Q: The target is a helix-turn-helix DNA-binding domain protein from Caudoviricetes, and the binder is a nanobody. How does the starting design sit? Residues are numbered sequentially along each chain, not by an antibody scheme.
Target sequence: MTQSTSREAYSALGPVLGERQREVLHILQYSPVALCGWDIANKLGVPPNYVSPRIKELVDQGLVSESHRAVYRPTNRKAIYWQAIV
Starting binder sequence: QVQLQESGGGLVQPGGSLRLSCSASGSIYSISLAGWYRQALGKQRELVANIGRYGNAYYIDSVKGRFTISRDNAKNMVYLQMNSLKPEDTAVYFCNALMSTRLNRDRLYDYWGQGTQVTVSS

In silico complex, binder last:
Amino acid sequence: MTQSTSREAYSALGPVLGERQREVLHILQYSPVALCGWDIANKLGVPPNYVSPRIKELVDQGLVSESHRAVYRPTNRKAIYWQAIV
Amino acid sequence: QVQLQESGGGLVQPGGSLRLSCSASGSIYSISLAGWYRQALGKQRELVANIGRYGNAYYIDSVKGRFTISRDNAKNMVYLQMNSLKPEDTAVYFCNALMSTRLNRDRLYDYWGQGTQVTVSS
Repeated sequence: MTQSTSREAYSALGPVLGERQREVLHILQYSPVALCGWDIANKLGVPPNYVSPRIKELVDQGLVSESHRAVYRPTNRKAIYWQAIV
Repeated sequence: QVQLQESGGGLVQPGGSLRLSCSASGSIYSISLAGWYRQALGKQRELVANIGRYGNAYYIDSVKGRFTISRDNAKNMVYLQMNSLKPEDTAVYFCNALMSTRLNRDRLYDYWGQGTQVTVSS
């Protein structure tokens, strides 16, 4: 018999975010490592243009910050790697 | 208050199958991004699969071809069909969902289930 009781993961008092912003933030919040925009898009199953504007918006709101820059191997292009601000 | 209810875990032999289900109580709720994470003993919780509102899915490499995530929006159900199970799939599996009410889809909150044990004995 499996336990099936649900629980809320975090406070409902956080900032008001649109659906796409919340999806992007979620991926970063529960990632053990910083992710670039292509990584986030892959993990959401969406094209990169779904993600890029959301990252800028989240940075402007103080919810996401740059972690480091590195080459993203599938494109062989330098990318910014992002992290959620706790 | 939203409650996520998980079911379908259990003990299975290698090569076997299990189907995990996650139910969001309350028909007023609308699921945005949903997914399954797992945590093996002594390890960090890891993403297994996500599915977006329109059926866009993602899987980690170790489960591609073996696991299928799906959703039934009318029933507010999310499923993980797990085939060809291996001992390394042993973990507690957690349902996760970003949800809003159908009357205010701009207010999304993140909910987690309690977890269901999957054990693949060799």

A: All three binder loops take part. In CDR1, Ser32 hydrogen-bonds to target Glu19 and Glu23, while Leu33 packs against Glu23, His26 and Leu44. In CDR2, Arg53 forms a salt bridge with Glu19, and Asn50, Asn56 and Tyr58 cover target residues 42 to 44. CDR3 reaches Ala12, Val16, Arg22 and Tyr30, among others. Everything here, poses and outcomes alike, is computed from predicted structures and judged at the interface, not measured.

Q: Take Leu33 to Val, Asn56 to Ser and Tyr58 to Arg together. Leu33 packs on Glu23, His26 and Leu44; the Asn56 side chain hydrogen-bonds to the backbone of Leu44; Tyr58 packs on Asn42 and Lys43 and hydrogen-bonds to Lys43. Do these mutations improve or worsen predicted binding?

A: They worsen it, by a large margin, so the starting design remains the working design. No reliable placement is predicted for the new side chains. Arginine may be repelled by Lys43, but the trio can't show which mutation does the harm.

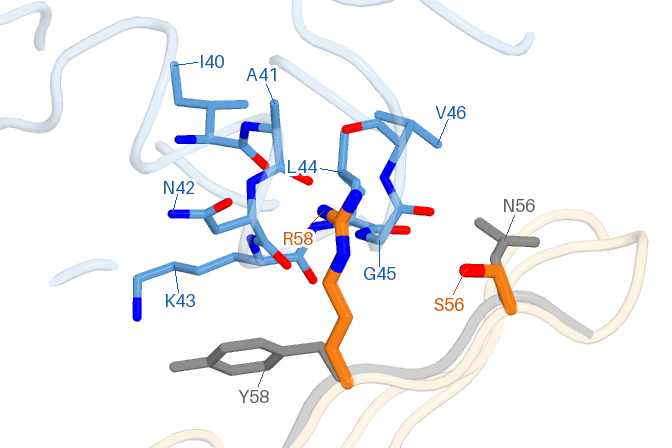
Asn56 to Ser and Tyr58 to Arg laid onto the earlier design's pose, near target Asn42, Lys43 and Leu44; old side chains are gray, new ones orange and target residues blue. Only one of the repeated predictions is pictured each time, with dashes for its possible hydrogen bonds; the text counts only contacts that most of the models share.

Q: Now Tyr58 to Arg alone, replacing the ring that packs on Asn42 and Lys43. How does this design compare with the working design in predicted binding?

A: It is predicted to bind far worse, and the working design stands. The model gives no trustworthy position for Arg58. With this mutation isolated, the likely reason is the clash of like charges between arginine and target Lys43, along with the lost aromatic packing.

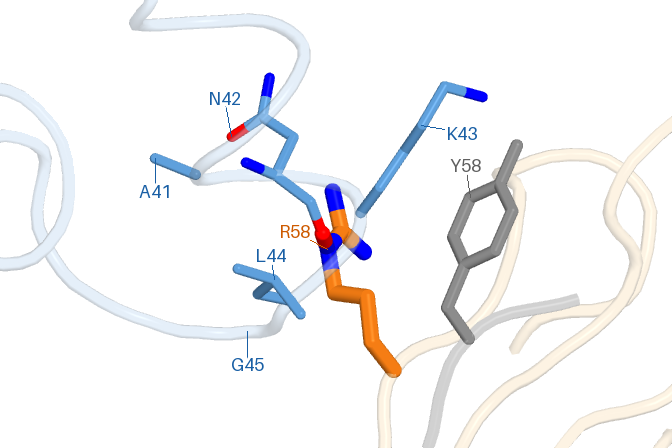
Tyr58 to Arg, with target Asn42, Lys43 and Leu44 nearby.

Q: Leu33 to Gln is next, on its own. Leu33 lies against Glu23, His26 and Leu44. Is the mutation worth keeping for binding?

A: No, predicted binding declines sharply, and Leu33 stays. Gln33 has no dependable modelled contacts. A polar side chain probably makes a poor substitute for leucine beside the greasy Leu44.

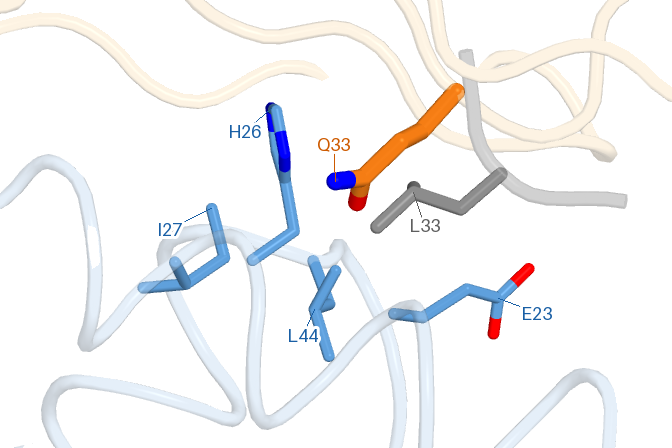
Leu33 to Gln, with target Glu23, His26 and Leu44 nearby.

Q: Consider Leu33 to Val, Tyr54 to Arg and Tyr109 to Leu. Leu33 has the packing just described, Tyr54 has no steady target contact, and Tyr109 packs on Ala12. Is this design an improvement or a regression?

A: A regression, and a large one by prediction; the working design is unchanged. None of the three replacements settles into a credible pose. Valine is smaller than leucine and may fill the site less well, but the blame can't be divided among the three.

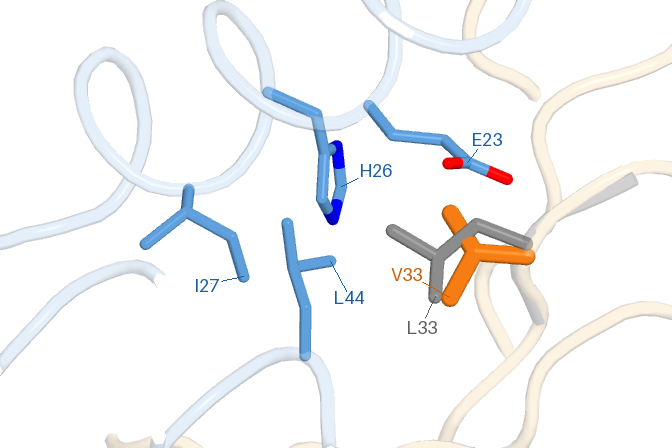
Leu33 to Val, with target Glu23, His26 and Leu44 nearby.

Q: Does Asn50 to Val improve or worsen predicted binding? The Asn50 side chain hydrogen-bonds to the backbone of Lys43.

A: It worsens it greatly, so Asn50 is kept. The model can't place Val50 with confidence. Valine's side chain cannot form hydrogen bonds, which probably leaves the Lys43 backbone without its partner.

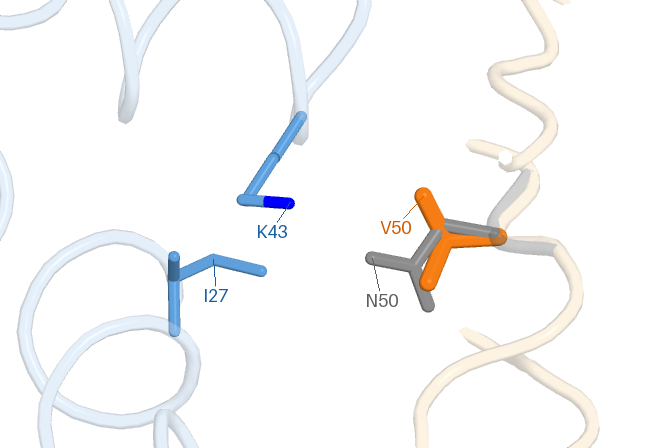
Asn50 to Val laid onto the earlier design's pose, with target Ile27 and Lys43 nearby.

Q: Following Ser32 to His, how does the binder compare with the working design? Ser32 hydrogen-bonds to both Glu19 and Glu23 and packs on Glu19.

A: It is predicted to bind worse, though this is a plain loss and not a collapse. Ser32 stays. His32 keeps its hydrogen bond and packing with Glu19 but loses Glu23. The pose shifts, and Asn56 gains a hydrogen bond to the Gly45 backbone. The bulkier ring probably fits less well between the two glutamates.

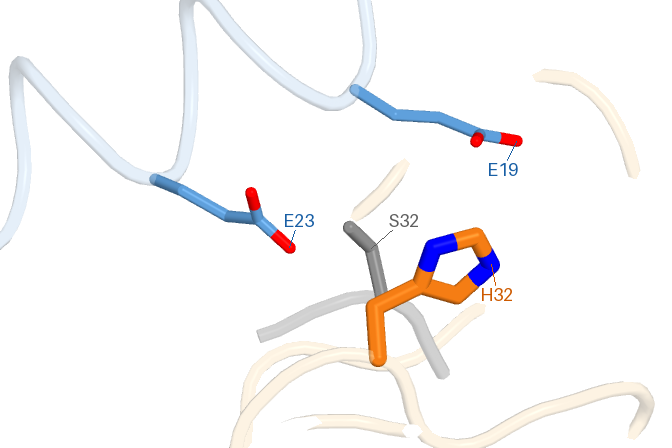
Ser32 to His, with target Glu19 and Glu23.

Q: Suppose Asn56 to Ser, Tyr58 to Arg and Arg107 to Lys were adopted together. Asn56 holds the Leu44 backbone, Tyr58 covers Asn42 and Lys43, and Arg107 packs on Val16. Is the set worth keeping?

A: No, predicted binding falls a long way, and the working design carries on. The new residues have no firm modelled positions. Arg58 is enough to account for a large loss, since it does the same alone; the other two mutations remain unjudged.

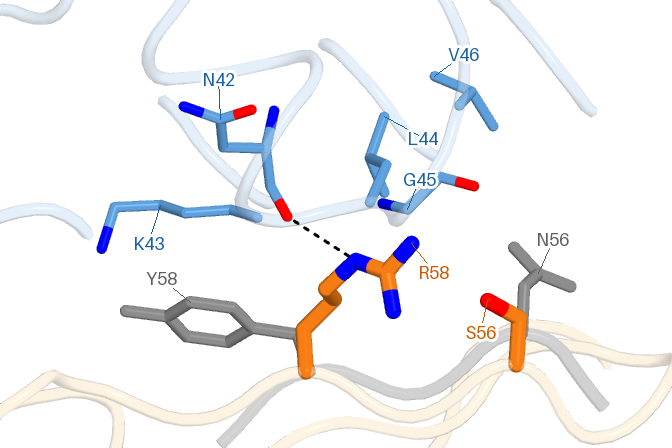
Asn56 to Ser and Tyr58 to Arg, with target Asn42, Lys43 and Leu44 nearby.

Q: What about Leu33 to Val, Asp106 to Glu and Arg107 to Asn? Leu33 packs on Glu23, His26 and Leu44, Asp106 only grazes Val16 and Leu17, and Arg107 packs on Val16. Improvement or regression?

A: A regression, again predicted to be large, so nothing is carried forward. The contacts of all three replacements are too uncertain to read. Asparagine is shorter than arginine and may cover Val16 less well, but no single mutation can be blamed.

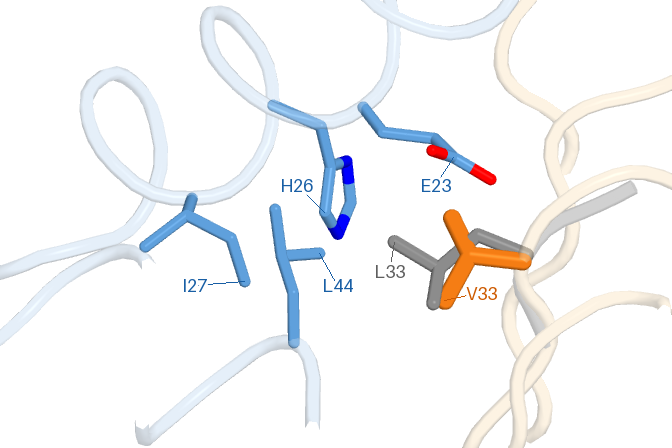
Leu33 to Val laid onto the earlier design's pose, with target Glu23, His26 and Leu44 nearby.

Q: Do Leu33 to Val, Tyr54 to Gly and Tyr109 to Ala improve or worsen predicted binding? Leu33 packs as before, Tyr54 makes no steady contact, and Tyr109 packs on Ala12.

A: They worsen it severely, and the working design holds. The predicted pose is too unsure to give new contacts. All three mutations remove bulk, which may weaken the packing, though their separate effects are unknown.

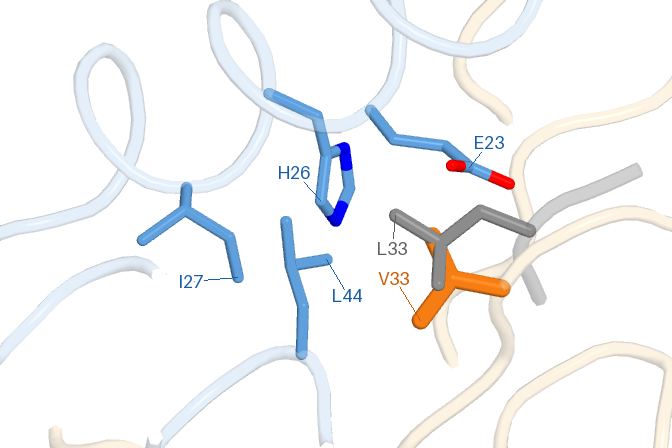
Leu33 to Val, with target Glu23, His26 and Leu44 nearby.

Q: Next come Tyr54 to Phe, Asn56 to Asp and Leu103 to Gly. Tyr54 and Leu103 have no steady target contact, while Asn56 hydrogen-bonds to the Leu44 backbone. How does this design compare?

A: It is predicted to bind better, and all three mutations enter the new working design. Phe54 and Gly103 still touch nothing steadily, and Asp56 merely brushes Gly45. The pose shifts, however: Arg107 now hydrogen-bonds to the Gly14 backbone, the Leu108 backbone hydrogen-bonds to Arg22, and Tyr109 packs on Arg7. The gain probably comes through these CDR3 contacts, but it can't be credited to one mutation.

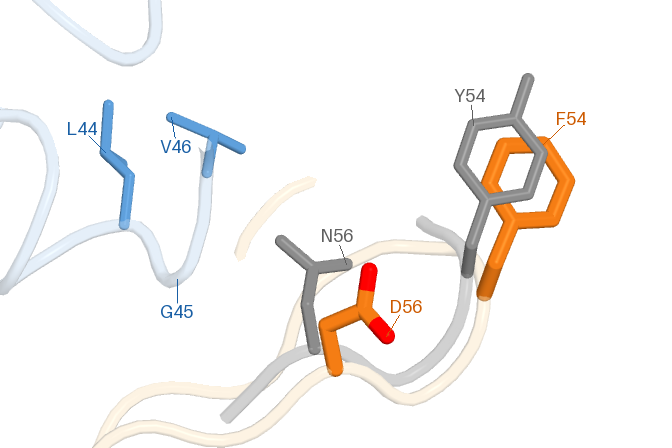
Tyr54 to Phe and Asn56 to Asp, with target Leu44, Gly45 and Val46 nearby.

Q: On this new working design, try Leu98 to Trp, Tyr109 to Asp and Asp110 to Gln. Leu98 packs on Arg22 and Glu23, and Tyr109 on Arg7 and Ser11. Asp110 forms a salt bridge with Arg22, hydrogen-bonds to His26, and packs on His26 and Tyr30. Worth keeping?

A: No, predicted binding drops heavily, and the three originals stay. The replacements have no believable placement. Neutral glutamine cannot form a salt bridge with Arg22, a plausible part of the loss, but the mutations were not separated.

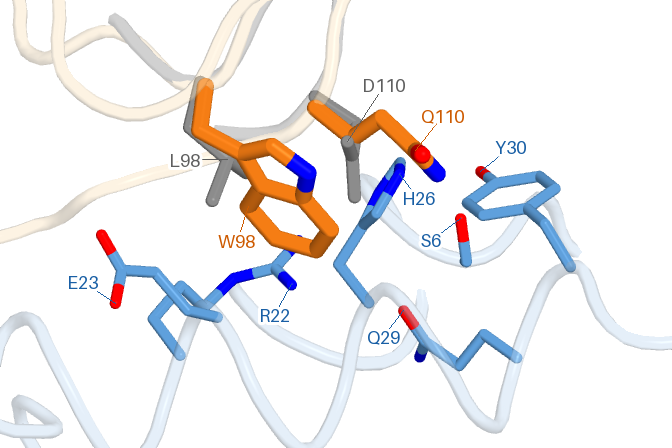
Leu98 to Trp and Asp110 to Gln laid onto the earlier design's pose, with target Arg22, Glu23, His26 and Tyr30 nearby.

Q: And Ser32 to Asn, Arg107 to Lys and Asp110 to His? Ser32 bonds to Glu19 and Glu23, Arg107 to the Gly14 backbone while packing on Val16, and Asp110 to Arg22 and His26. Improvement or regression?

A: A regression, and a large predicted one; the working design is kept. The model is unsure where the new side chains go. Histidine lacks aspartate's negative charge, so the attraction to Arg22 is probably lost, but the other two mutations may also contribute.

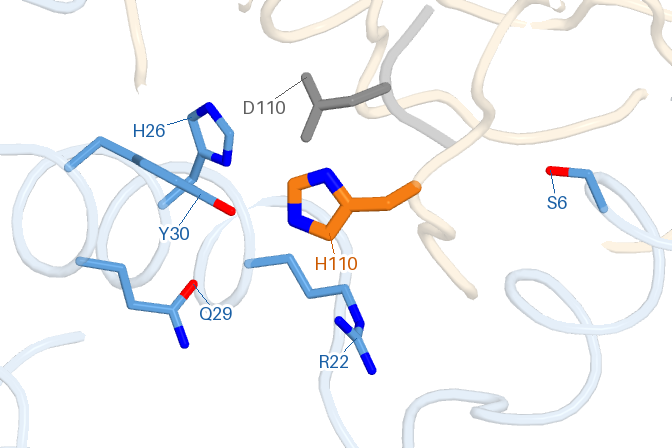
Asp110 to His, with target Arg22, His26 and Tyr30 nearby.

Q: Do Ser32 to Val, Asn96 to Asp and Leu98 to Phe improve or worsen predicted binding? Ser32 bonds to Glu19 and Glu23, Asn96 hydrogen-bonds to His26, and Leu98 packs on Arg22 and Glu23.

A: They worsen it by a wide margin, so none is adopted. No new contact is predicted with any certainty. Valine cannot replace serine's side-chain hydrogen bonds to the glutamates, one likely cause among three mutations.

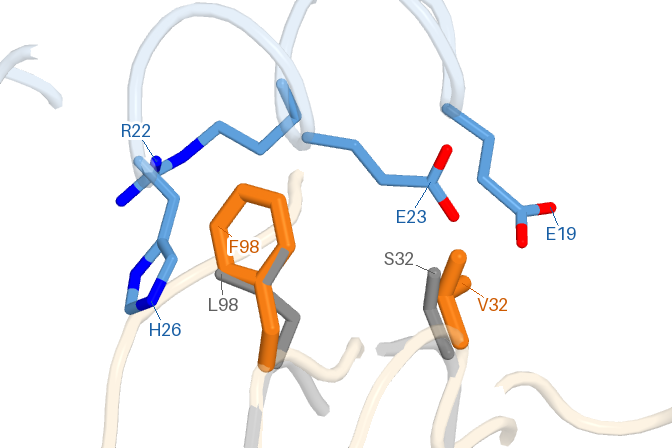
Ser32 to Val and Leu98 to Phe laid onto the earlier design's pose, with target Glu19, Arg22, Glu23 and His26 nearby.

Q: Following Asp56 to Asn alone, how does the binder compare with the working design? Asp56 only brushes Gly45.

A: It is predicted to bind better, and Asn56 joins the working design beside Phe54 and Gly103. Its side chain again hydrogen-bonds to the Leu44 backbone, although Leu33 no longer packs on Glu23. A neutral amide seems to suit this spot better than a charged carboxylate.

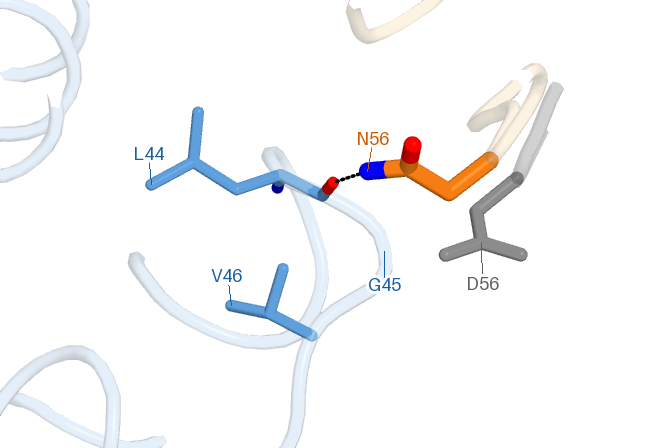
Asp56 to Asn, with target Leu44, Gly45 and Val46 nearby.

Q: If Phe54 to Tyr, Arg102 to Glu and Gly103 to Ala were adopted, would they be worth keeping? None of the three old residues has a steady target contact.

A: Not especially; predicted binding barely changes, and the working design stays as it is. The new residues make no steady contact either, which probably explains the flat result.

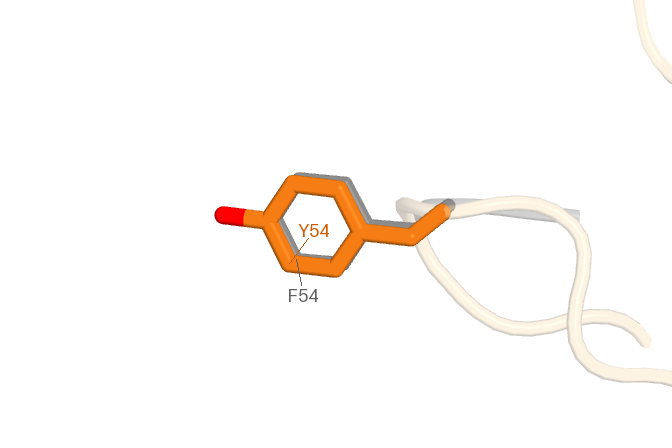
Phe54 to Tyr, with no target residue close enough to be drawn.

Q: Is Tyr111 to Asp, made alone, an improvement or a regression? Tyr111 makes only slight contact with Arg7.

A: A regression, predicted to be large, so Tyr111 remains. Asp111 has no steady contact, and the pose shifts. Leu33 regains Glu23, Arg105 forms a salt bridge with Glu19, and Asp110 hydrogen-bonds to Tyr30. In exchange, Tyr37 loses its hydrogen bond to His26, and Arg107 loses both the Gly14 backbone and Val16. These mixed changes don't fully explain so large a drop.

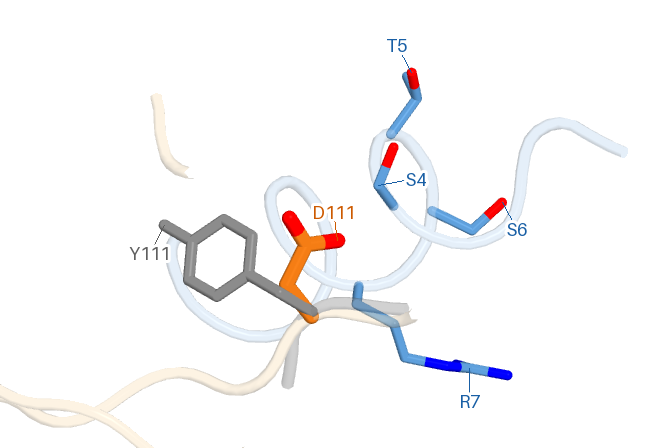
Tyr111 to Asp, with target Ser4, Thr5, Ser6 and Arg7 nearby.

Q: Do Asn56 to Ile, Asn96 to Tyr and Asp110 to Gln improve or worsen predicted binding? Asn56 bonds to the Leu44 backbone, Asn96 to His26, and Asp110 to Arg22 and His26 while packing on Tyr30.

A: They worsen it markedly, and the working design is unchanged. The new side chains have no clear predicted resting place. Isoleucine cannot make Asn56's side-chain hydrogen bond, and glutamine lacks Asp110's charge, but the shares are unknown.

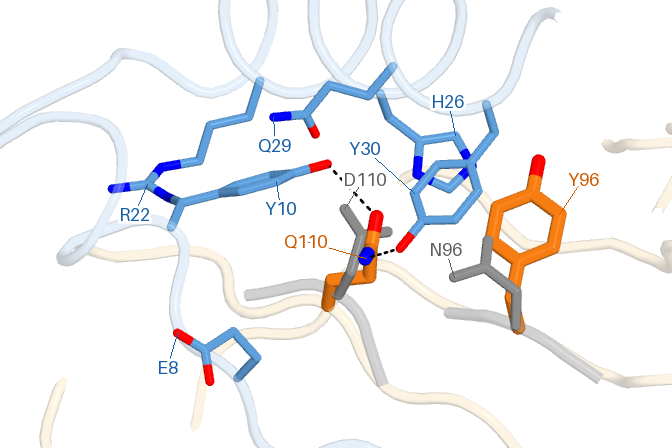
Asn96 to Tyr and Asp110 to Gln, with target Arg22, His26 and Tyr30 nearby.

Q: Which design is best overall?

A: The one reached with Asp56 to Asn. It differs from the start only by Tyr54 to Phe and Leu103 to Gly, and it is predicted to bind far better, with a confidently modelled interface.
Best binder sequence: QVQLQESGGGLVQPGGSLRLSCSASGSIYSISLAGWYRQALGKQRELVANIGRFGNAYYIDSVKGRFTISRDNAKNMVYLQMNSLKPEDTAVYFCNALMSTRGNRDRLYDYWGQGTQVTVSS

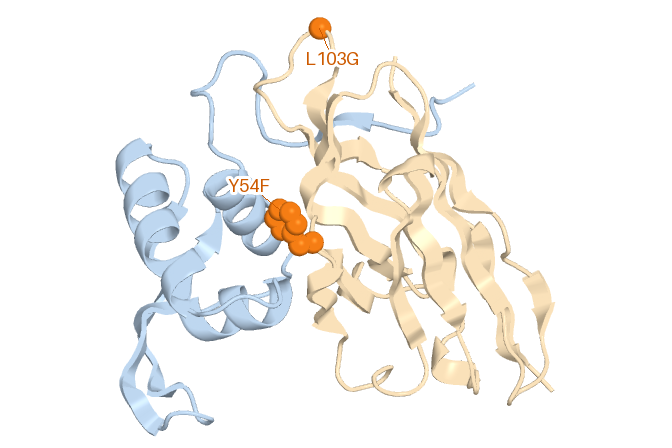
The whole complex, target pale blue and binder pale orange, with the side chains that differ from the start as orange spheres.

Q: So what does this target want from a binder?

A: The predictions favor a small hydroxyl at Ser32, facing Glu19 and Glu23; histidine alone is worse there. They favor leucine at 33, against His26 and Leu44: glutamine alone fails, and valine appears only in failing groups. Arg53 pairs with Glu19 but was never varied.

Around Lys43 and Leu44, asparagine at 50 and 56 and tyrosine at 58 look best. Avoid valine at 50, and avoid arginine at 58, next to Lys43. At 56, asparagine beats aspartate in a direct comparison.

In CDR3, a negative charge at Asp110 suits Arg22, and Arg107 and Leu108 add contacts around Gly14, Val16 and Arg22. Changes at 107 and 110 failed only in groups, so those lessons are tentative. Tyr111 is worth keeping even though its contact is slight. Positions 54 and 103 touch nothing steadily and leave more freedom, though arginine and glycine at 54 appear only in groups that fail.